The target is the protein component of ribonuclease P from Terriglobia.

Target sequence: MTNGPSATRNSSNTGGAGLERFPRSKRLTRSAEFRIVYDRGTRVVSPYFVAFCWQSGSGEARVGFTAPRALGKAVVRNRMRRRVRETIRRRLWRVAPGWWIVFNLRKACLDAPQHELDAAVDRVVAQCAS

Starting nanobody, numbered sequentially along the chain like the target: QVQLAETGGGLVQPGGARTLSCAASESIFSKYSMGWYRQAPGKPRELVAEIRKNGRTNYGDSLKGRFTISRDNAANTVNLQMNNLAPEDTALYYCNADLVTMDVNKDYWGQGTQVTVSS

Co-folded model of the target and the binder:
């Protein structure tokens, strides 16, 4: 299985940031935005998350995360969030403009083998390639 | 305790039709989005159709518009009408109900009902 070409594009050694950045403009953070995506988005279900994908019609691709409190303590939820965020960050270049994606996390993502998490996120990105 | 119960699976000839039904408790039916997913051997589970509480529907791309989902509020069922069935539609079909908000992620899955399309 190919993980996409971006995995080893390499940054420079001069303290360069990764080429697959996740800048603030690509983040969904507002409750109203999440509600739109939950209400109108197409669901992509996996053991690790339910992703909601909604074509907003314009602008750059944007990604957000939710981790329900029942999943555990804040430290645990932040680890889950970080795992999925890093996985989608490396794949954002494949997401077409206008797509908003919200990952609603499930506990299994914490200990998921990375290749399974990669495959699950690849299915989300495929929903949003055009 | 069983939360979702699927019926309507079985053997069908190519070109045939079949209706799947999923019964849910009133508390699930009144609050949750409901839908059908399917999984063929060796393939990932995929969306077939979903219908939200507000009636909005969404369908999987692989279905070419042959399937129709509907709600029967009097019976607390969600029904999937499948037309012009082909061997590639052979799969275990699962009813799903989920409620996803910023603070809640709850779902229920049925045990599945097998649909087999063979010539």
């Amino acid at each position: 299985m190919t993980n996409g070409p971006s995995a080893t594009r390499n940054s420079s050694n001069t303290g360069g940031a990764g080429l697959e950045r996740f800048p603030r403009s690509k983040r969904l953070t507002r409750s109203a935005e999440f509600r739109i995506v939950y209400d109108r988005g197409t669901r992509v279900v996996s053991p690790y998350f339910v992703a909601f994908c909604w074509q907003s019609g314009s602008g750059e691709a944007r990604v957000g995360f939710t981790a329900p409190r029942a999943l555990g303590k804040a430290v645990v939820r932040n680890r889950m969030r970080r795992r999925v965020r890093e996985t989608i960050r490396r794949r954002l270049w494949r997401v077409a403009p206008g797509w908003w994606i919200v990952f609603n996390l499930r506990k299994a993502c914490l200990d998921a083998p990375q290749h399974e998490l990669d495959a699950a996120v690849d299915r989300v990105v495929a929903q949003c390639a055009s | 305790q069983v939360q979702l119960a699927e019926t309507g699976g079985g053997l069908v000839q190519p070109g045939g039709a079949r209706t799947l039904s999923c019964a849910a408790s009133e508390s699930i039916f009144s609050k949750y989005s409901m839908g059908w997913y399917r999984q063929a051997p060796g393939k990932p589970r995929e969306l077939v159709a979903e219908i939200r509480k507000n009636g909005r529907t969404n369908y999987g791309d692989s279905l070419k518009g042959r399937f129709t989902i509907s709600r029967d509020n009097a019976a607390n069922t969600v029904n999937l009408q499948m037309n012009n069935l082909a061997p590639e539609d052979t799969a275990l079909y699962y009813c799903n109900a989920d409620l996803v908000t910023m603070d809640v992620n709850k779902d229920y899955w049925g045990q599945g009902t097998q649909v087999t399309v063979s010539s």

Every structure here, and every gain, loss or tie in binding, is a computational estimate rather than a measurement.

## Glu50→Thr

The starting design is our current lead, and its CDR2 residue Glu50 forms a salt bridge with the target's Arg43. With Glu50→Thr, the binder is predicted to grip more loosely. The mutant has no reliable pose, but short, neutral threonine probably cannot replace the charge pairing.

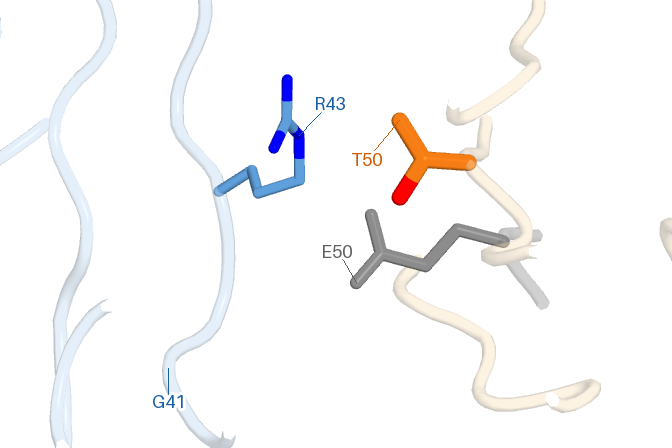
Glu50→Thr near the target's Gly41 and Arg43, with the old side chain gray, the new one orange and target residues blue. Only one of the repeated predictions is pictured each time, with dashes for its possible hydrogen bonds; the text follows the consensus of the predictions, so the two can differ.

## Val100→Trp

In CDR3, Val100 rests against the target's Tyr38, Phe52 and Asn104. Val100→Trp is expected to lower affinity. The binder's placement becomes uncertain, perhaps because tryptophan is too bulky for this spot.

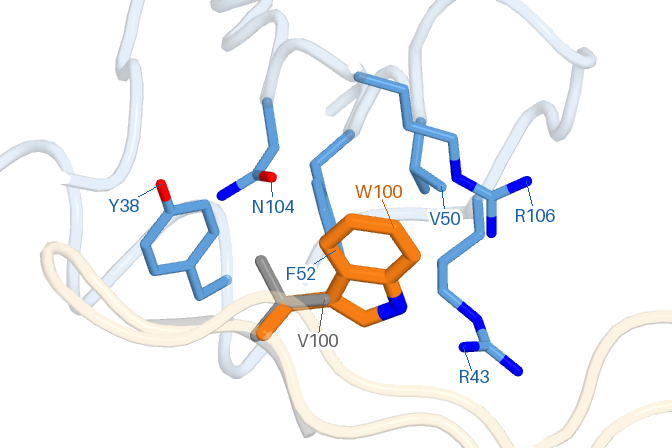
Val100→Trp with the target's Tyr38, Phe52 and Asn104.

## Arg52→Tyr

The binder's Arg52, in CDR2, hydrogen-bonds to the target backbone at Tyr38, Asp39 and Gly41, and leans on Asp39. With Arg52→Tyr, predicted affinity slips. No clear pose emerges. Arginine can donate several hydrogen bonds where a helix gives way to a loop, a job tyrosine's single hydroxyl is unlikely to match.

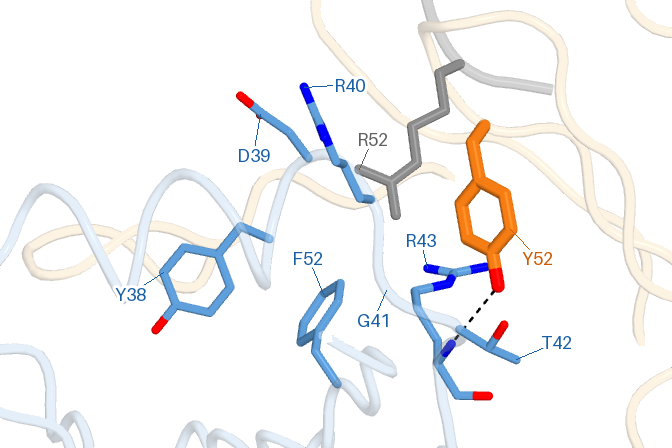
Arg52→Tyr beside the target's Tyr38, Asp39 and Gly41.

## Asn105→Arg and Asp107→Met

In CDR3, Asn105 touches and hydrogen-bonds to the target's Asn104, while Asp107 pairs with the target's Arg106. The mutant carrying Asn105→Arg and Asp107→Met is modelled to bind worse. Its pose is unsettled. Extra positive charge near the target's arginine might hurt, but the two mutations cannot be judged separately.

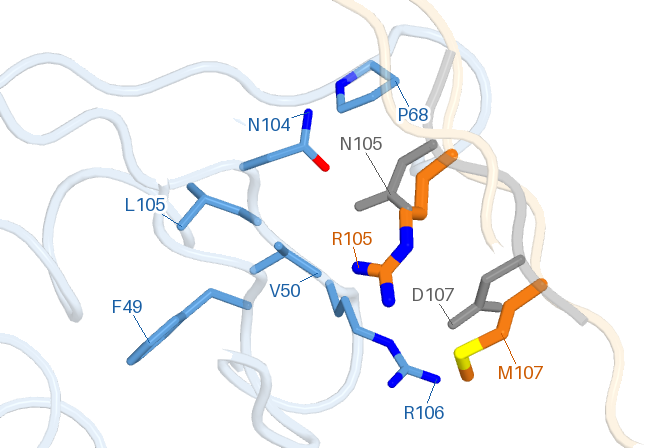
Asn105→Arg and Asp107→Met near the target's Asn104 and Arg106.

## Arg56→Tyr and Met102→Tyr

CDR2's Arg56 hydrogen-bonds to the target backbone at Asp39 and Arg40 and lies against Arg40. CDR3's Met102 touches the target's Ser31 and Phe34. Together, Arg56→Tyr and Met102→Tyr give a weaker predicted interface than the current lead's. Without a dependable pose, lost hydrogen bonds and crowding by a rigid ring are both plausible causes.

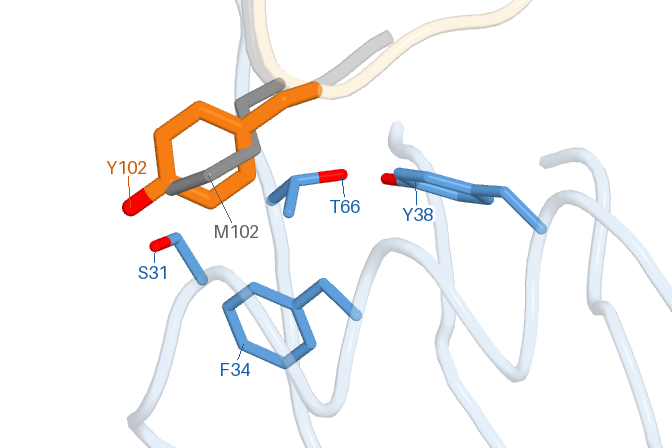
Met102→Tyr with the target's Ser31, Phe34 and Tyr38.

## Asn58→Asp and Asn96→Tyr

Asn58 in CDR2 hydrogen-bonds to the target's Thr42, and Asn96 in CDR3 to the target's Arg43. Once Asn58→Asp and Asn96→Tyr are made, the modelled grip loosens. The mutant cannot be placed with confidence. Both mutations remove a small, neutral amide, and either could be responsible.

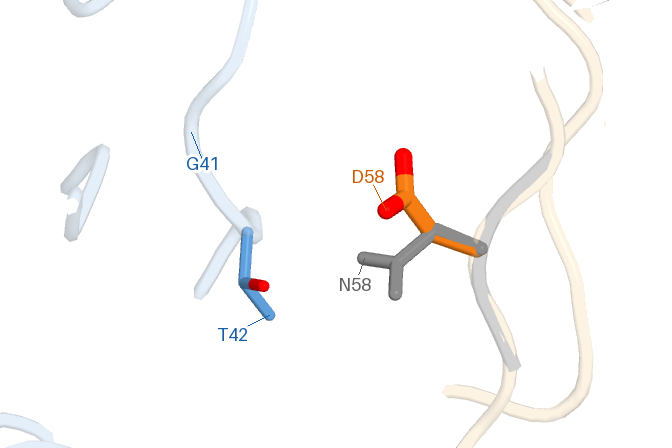
Asn58→Asp laid onto the earlier design's pose, near the target's Gly41 and Thr42.

## Asn105→Glu

Asn105→Glu, on its own, replaces the binder residue that hydrogen-bonds to the target's Asn104. It is expected to lower affinity sharply, and leaves no trustworthy pose. Mutants with either charge here have now lost ground, suggesting that the site suits a compact amide able to both donate and accept hydrogen bonds.

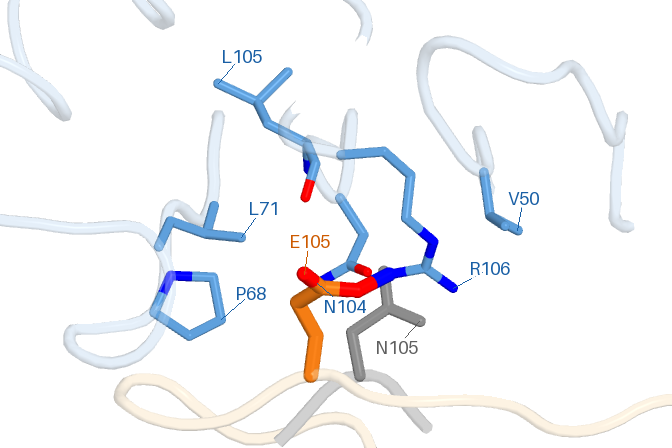
Asn105→Glu near the target's Asn104, Leu105 and Arg106.

## Asp107→Ser

Asp107→Ser removes the binder's acidic partner for the target's Arg106. Predicted affinity is roughly preserved, and the current lead stays. Serine only grazes Arg106, while the binder's Met102 picks up a contact with the target's Tyr38. This particular salt bridge seems dispensable.

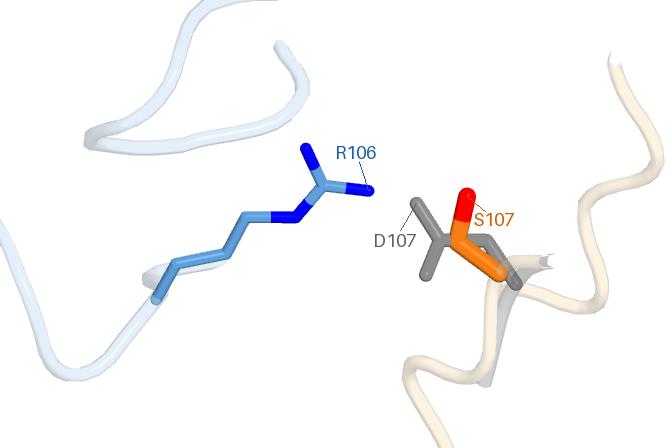
Asp107→Ser with the target's Arg106.

## Asn96→Asp

Asn96→Asp puts a negative charge on a binder residue that hydrogen-bonds to the target's Arg43. The mutant is predicted to bind far worse, and no firm pose shows why. The binder's Glu50 and Asp98 already pair with that arginine, so a third acid may repel them. With tyrosine also part of a losing mutant, small and neutral looks safest here.

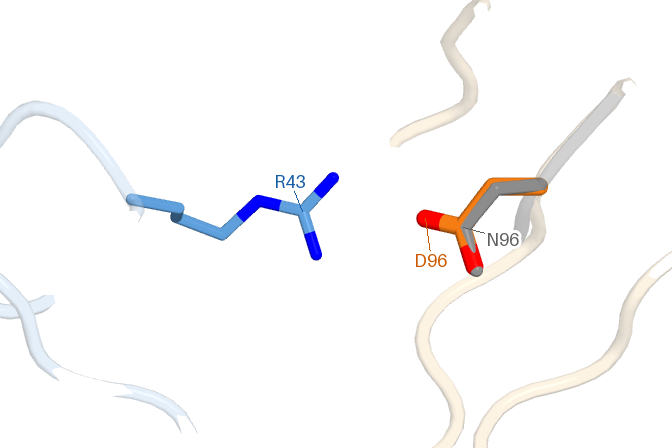
Asn96→Asp laid onto the earlier design's pose, beside the target's Arg43.

## Glu50→Asp and Arg52→Val

Glu50→Asp shortens the binder's acid facing the target's Arg43, and Arg52→Val replaces the side chain bonded to the target backbone at Tyr38, Asp39 and Gly41. The predicted interface is far weaker than the current lead's, with no convincing pose. Aspartate may fall short of its partner, and valine's side chain cannot hydrogen-bond, though their shares of the loss are unknown.

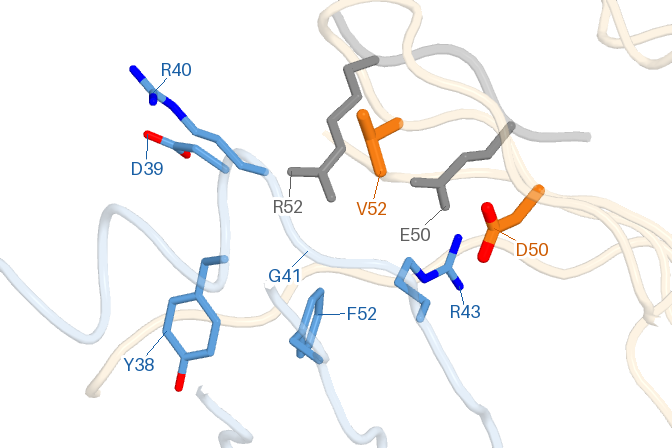
Glu50→Asp and Arg52→Val with the target's Tyr38, Asp39, Gly41 and Arg43.

## Ser33→Thr

Ser33, in the binder's CDR1, has no consistent contact with the target. With Ser33→Thr, the binder is predicted to grip more tightly, and this mutant becomes the current lead.

Threonine nestles against the target's Arg43, probably helped by its extra methyl group. Elsewhere, the binder's Met102 takes over from Val100 in touching the target's Tyr38, and framework Tyr37 loses contact with the target's Val45.

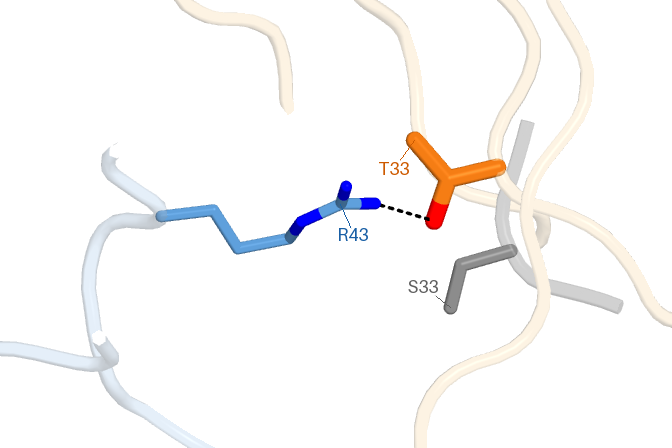
Ser33→Thr with the target's Arg43.

## Met102→Pro

The binder's Met102 now touches the target's Ser31, Phe34 and Tyr38. Met102→Pro is expected to raise affinity, and it is carried forward.

Proline keeps the Tyr38 contact and trades the others for the target's Thr66. Its compact ring may stiffen CDR3 and fit where the larger tyrosine, tried earlier in a pair, perhaps could not.

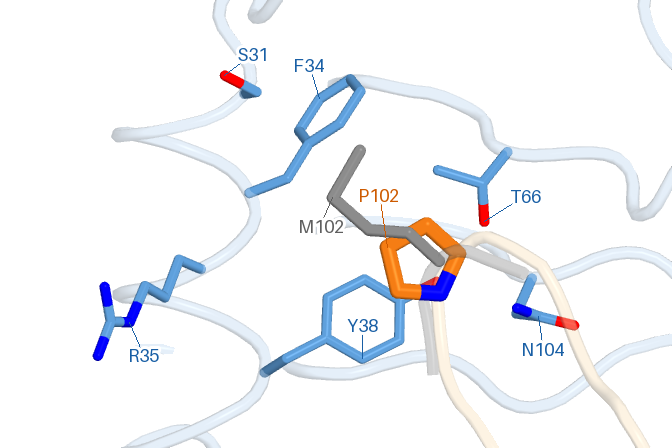
Met102→Pro among the target's Ser31, Phe34, Tyr38 and Thr66.

## Asp107→Gln

In the current lead, Asp107 still forms its salt bridge with the target's Arg106. With Asp107→Gln, predicted affinity climbs, and the mutation is kept.

Glutamine itself hardly meets Arg106. Instead, the binder's Asp98 pairs with that arginine, and its Asn105 gains a hydrogen bond to the backbone of the target's Leu105. The benefit therefore looks indirect. Losing the charge is probably not the whole story, since serine only tied in the earlier background.

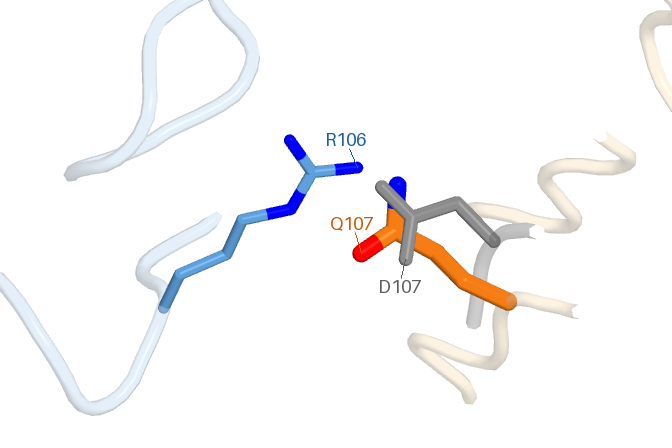
Asp107→Gln with the target's Arg106.

## Val100→Thr and Lys106→Tyr

The binder's Val100 now sits against the target's Val50, Phe52 and Asn104, while Lys106, also in CDR3, has no lasting target contact. The mutant with Val100→Thr and Lys106→Tyr is modelled to bind better and becomes the current lead.

Threonine, about valine's size and far smaller than tryptophan, still touches Phe52 and Asn104 but not Val50. The tyrosine makes no steady contact either. These contacts don't explain the gain, and neither mutation can claim it alone.

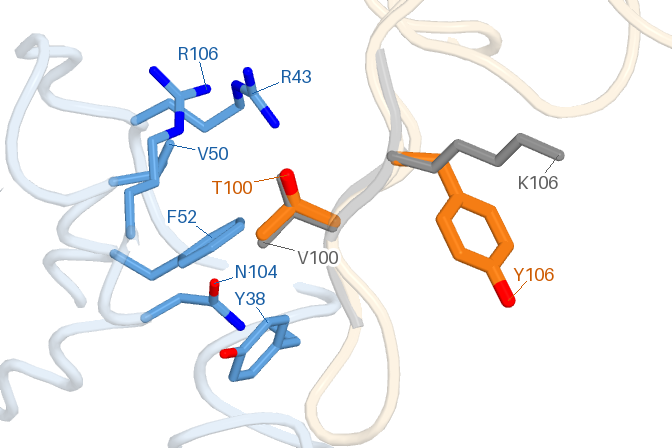
Val100→Thr and Lys106→Tyr near the target's Val50, Phe52 and Asn104.

## Glu50→Arg

Glu50→Arg reverses the charge of a binder residue that both lies against the target's Arg43 and forms a salt bridge with it. The predicted interface is far weaker than the current lead's, so the mutation is dropped. The pose is uncertain, but repulsion between the arginines is a likely cause. Given the threonine and aspartate mutants, this position appears to need both glutamate's charge and its reach.

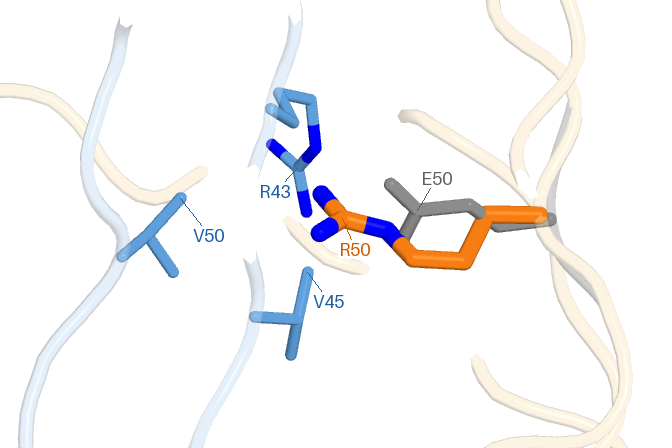
Glu50→Arg laid onto the earlier design's pose, near the target's Arg43 and Val45.

## What the target wants

The best design carries Ser33→Thr, Val100→Thr, Met102→Pro, Lys106→Tyr and Asp107→Gln. It is predicted to bind far better than the start, with a confidently modelled interface.

Final sequence: QVQLAETGGGLVQPGGARTLSCAASESIFSKYTMGWYRQAPGKPRELVAEIRKNGRTNYGDSLKGRFTISRDNAANTVNLQMNNLAPEDTALYYCNADLTTPDVNYQYWGQGTQVTVSS

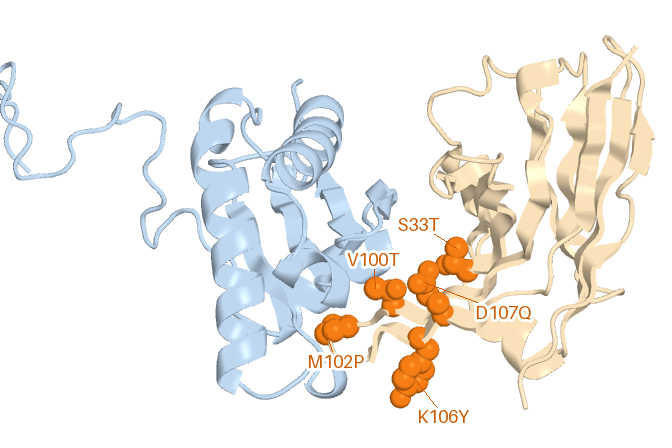
The final complex, with the target pale blue, the binder pale orange and side chains that differ from the start as orange spheres.

The predictions favor building around Arg43, on one of the target's strands. The binder holds it with salt bridges from Glu50 and Asp98, packing from Thr33 and a backbone hydrogen bond from Asn58. They also favor keeping the binder's Arg52 and Arg56, long hydrogen-bond donors that reach the target backbone from Tyr38 to Gly41, although Arg56 was only changed in a pair.

In CDR3, the models prefer compact side chains against the target: Thr100 on its Phe52 and Asn104, Pro102 on its Tyr38, and Asn105 bonded to its Asn104 and Leu105. The binder's Thr101 adds a backbone hydrogen bond to that same asparagine. Binder position 107 can be neutral and polar, with Asp98 covering the target's Arg106.

The predictions argue against replacing the binder's Glu50 or Arg52, putting a large ring at position 100, or adding an acid at 96 or 105, even with target arginines close by.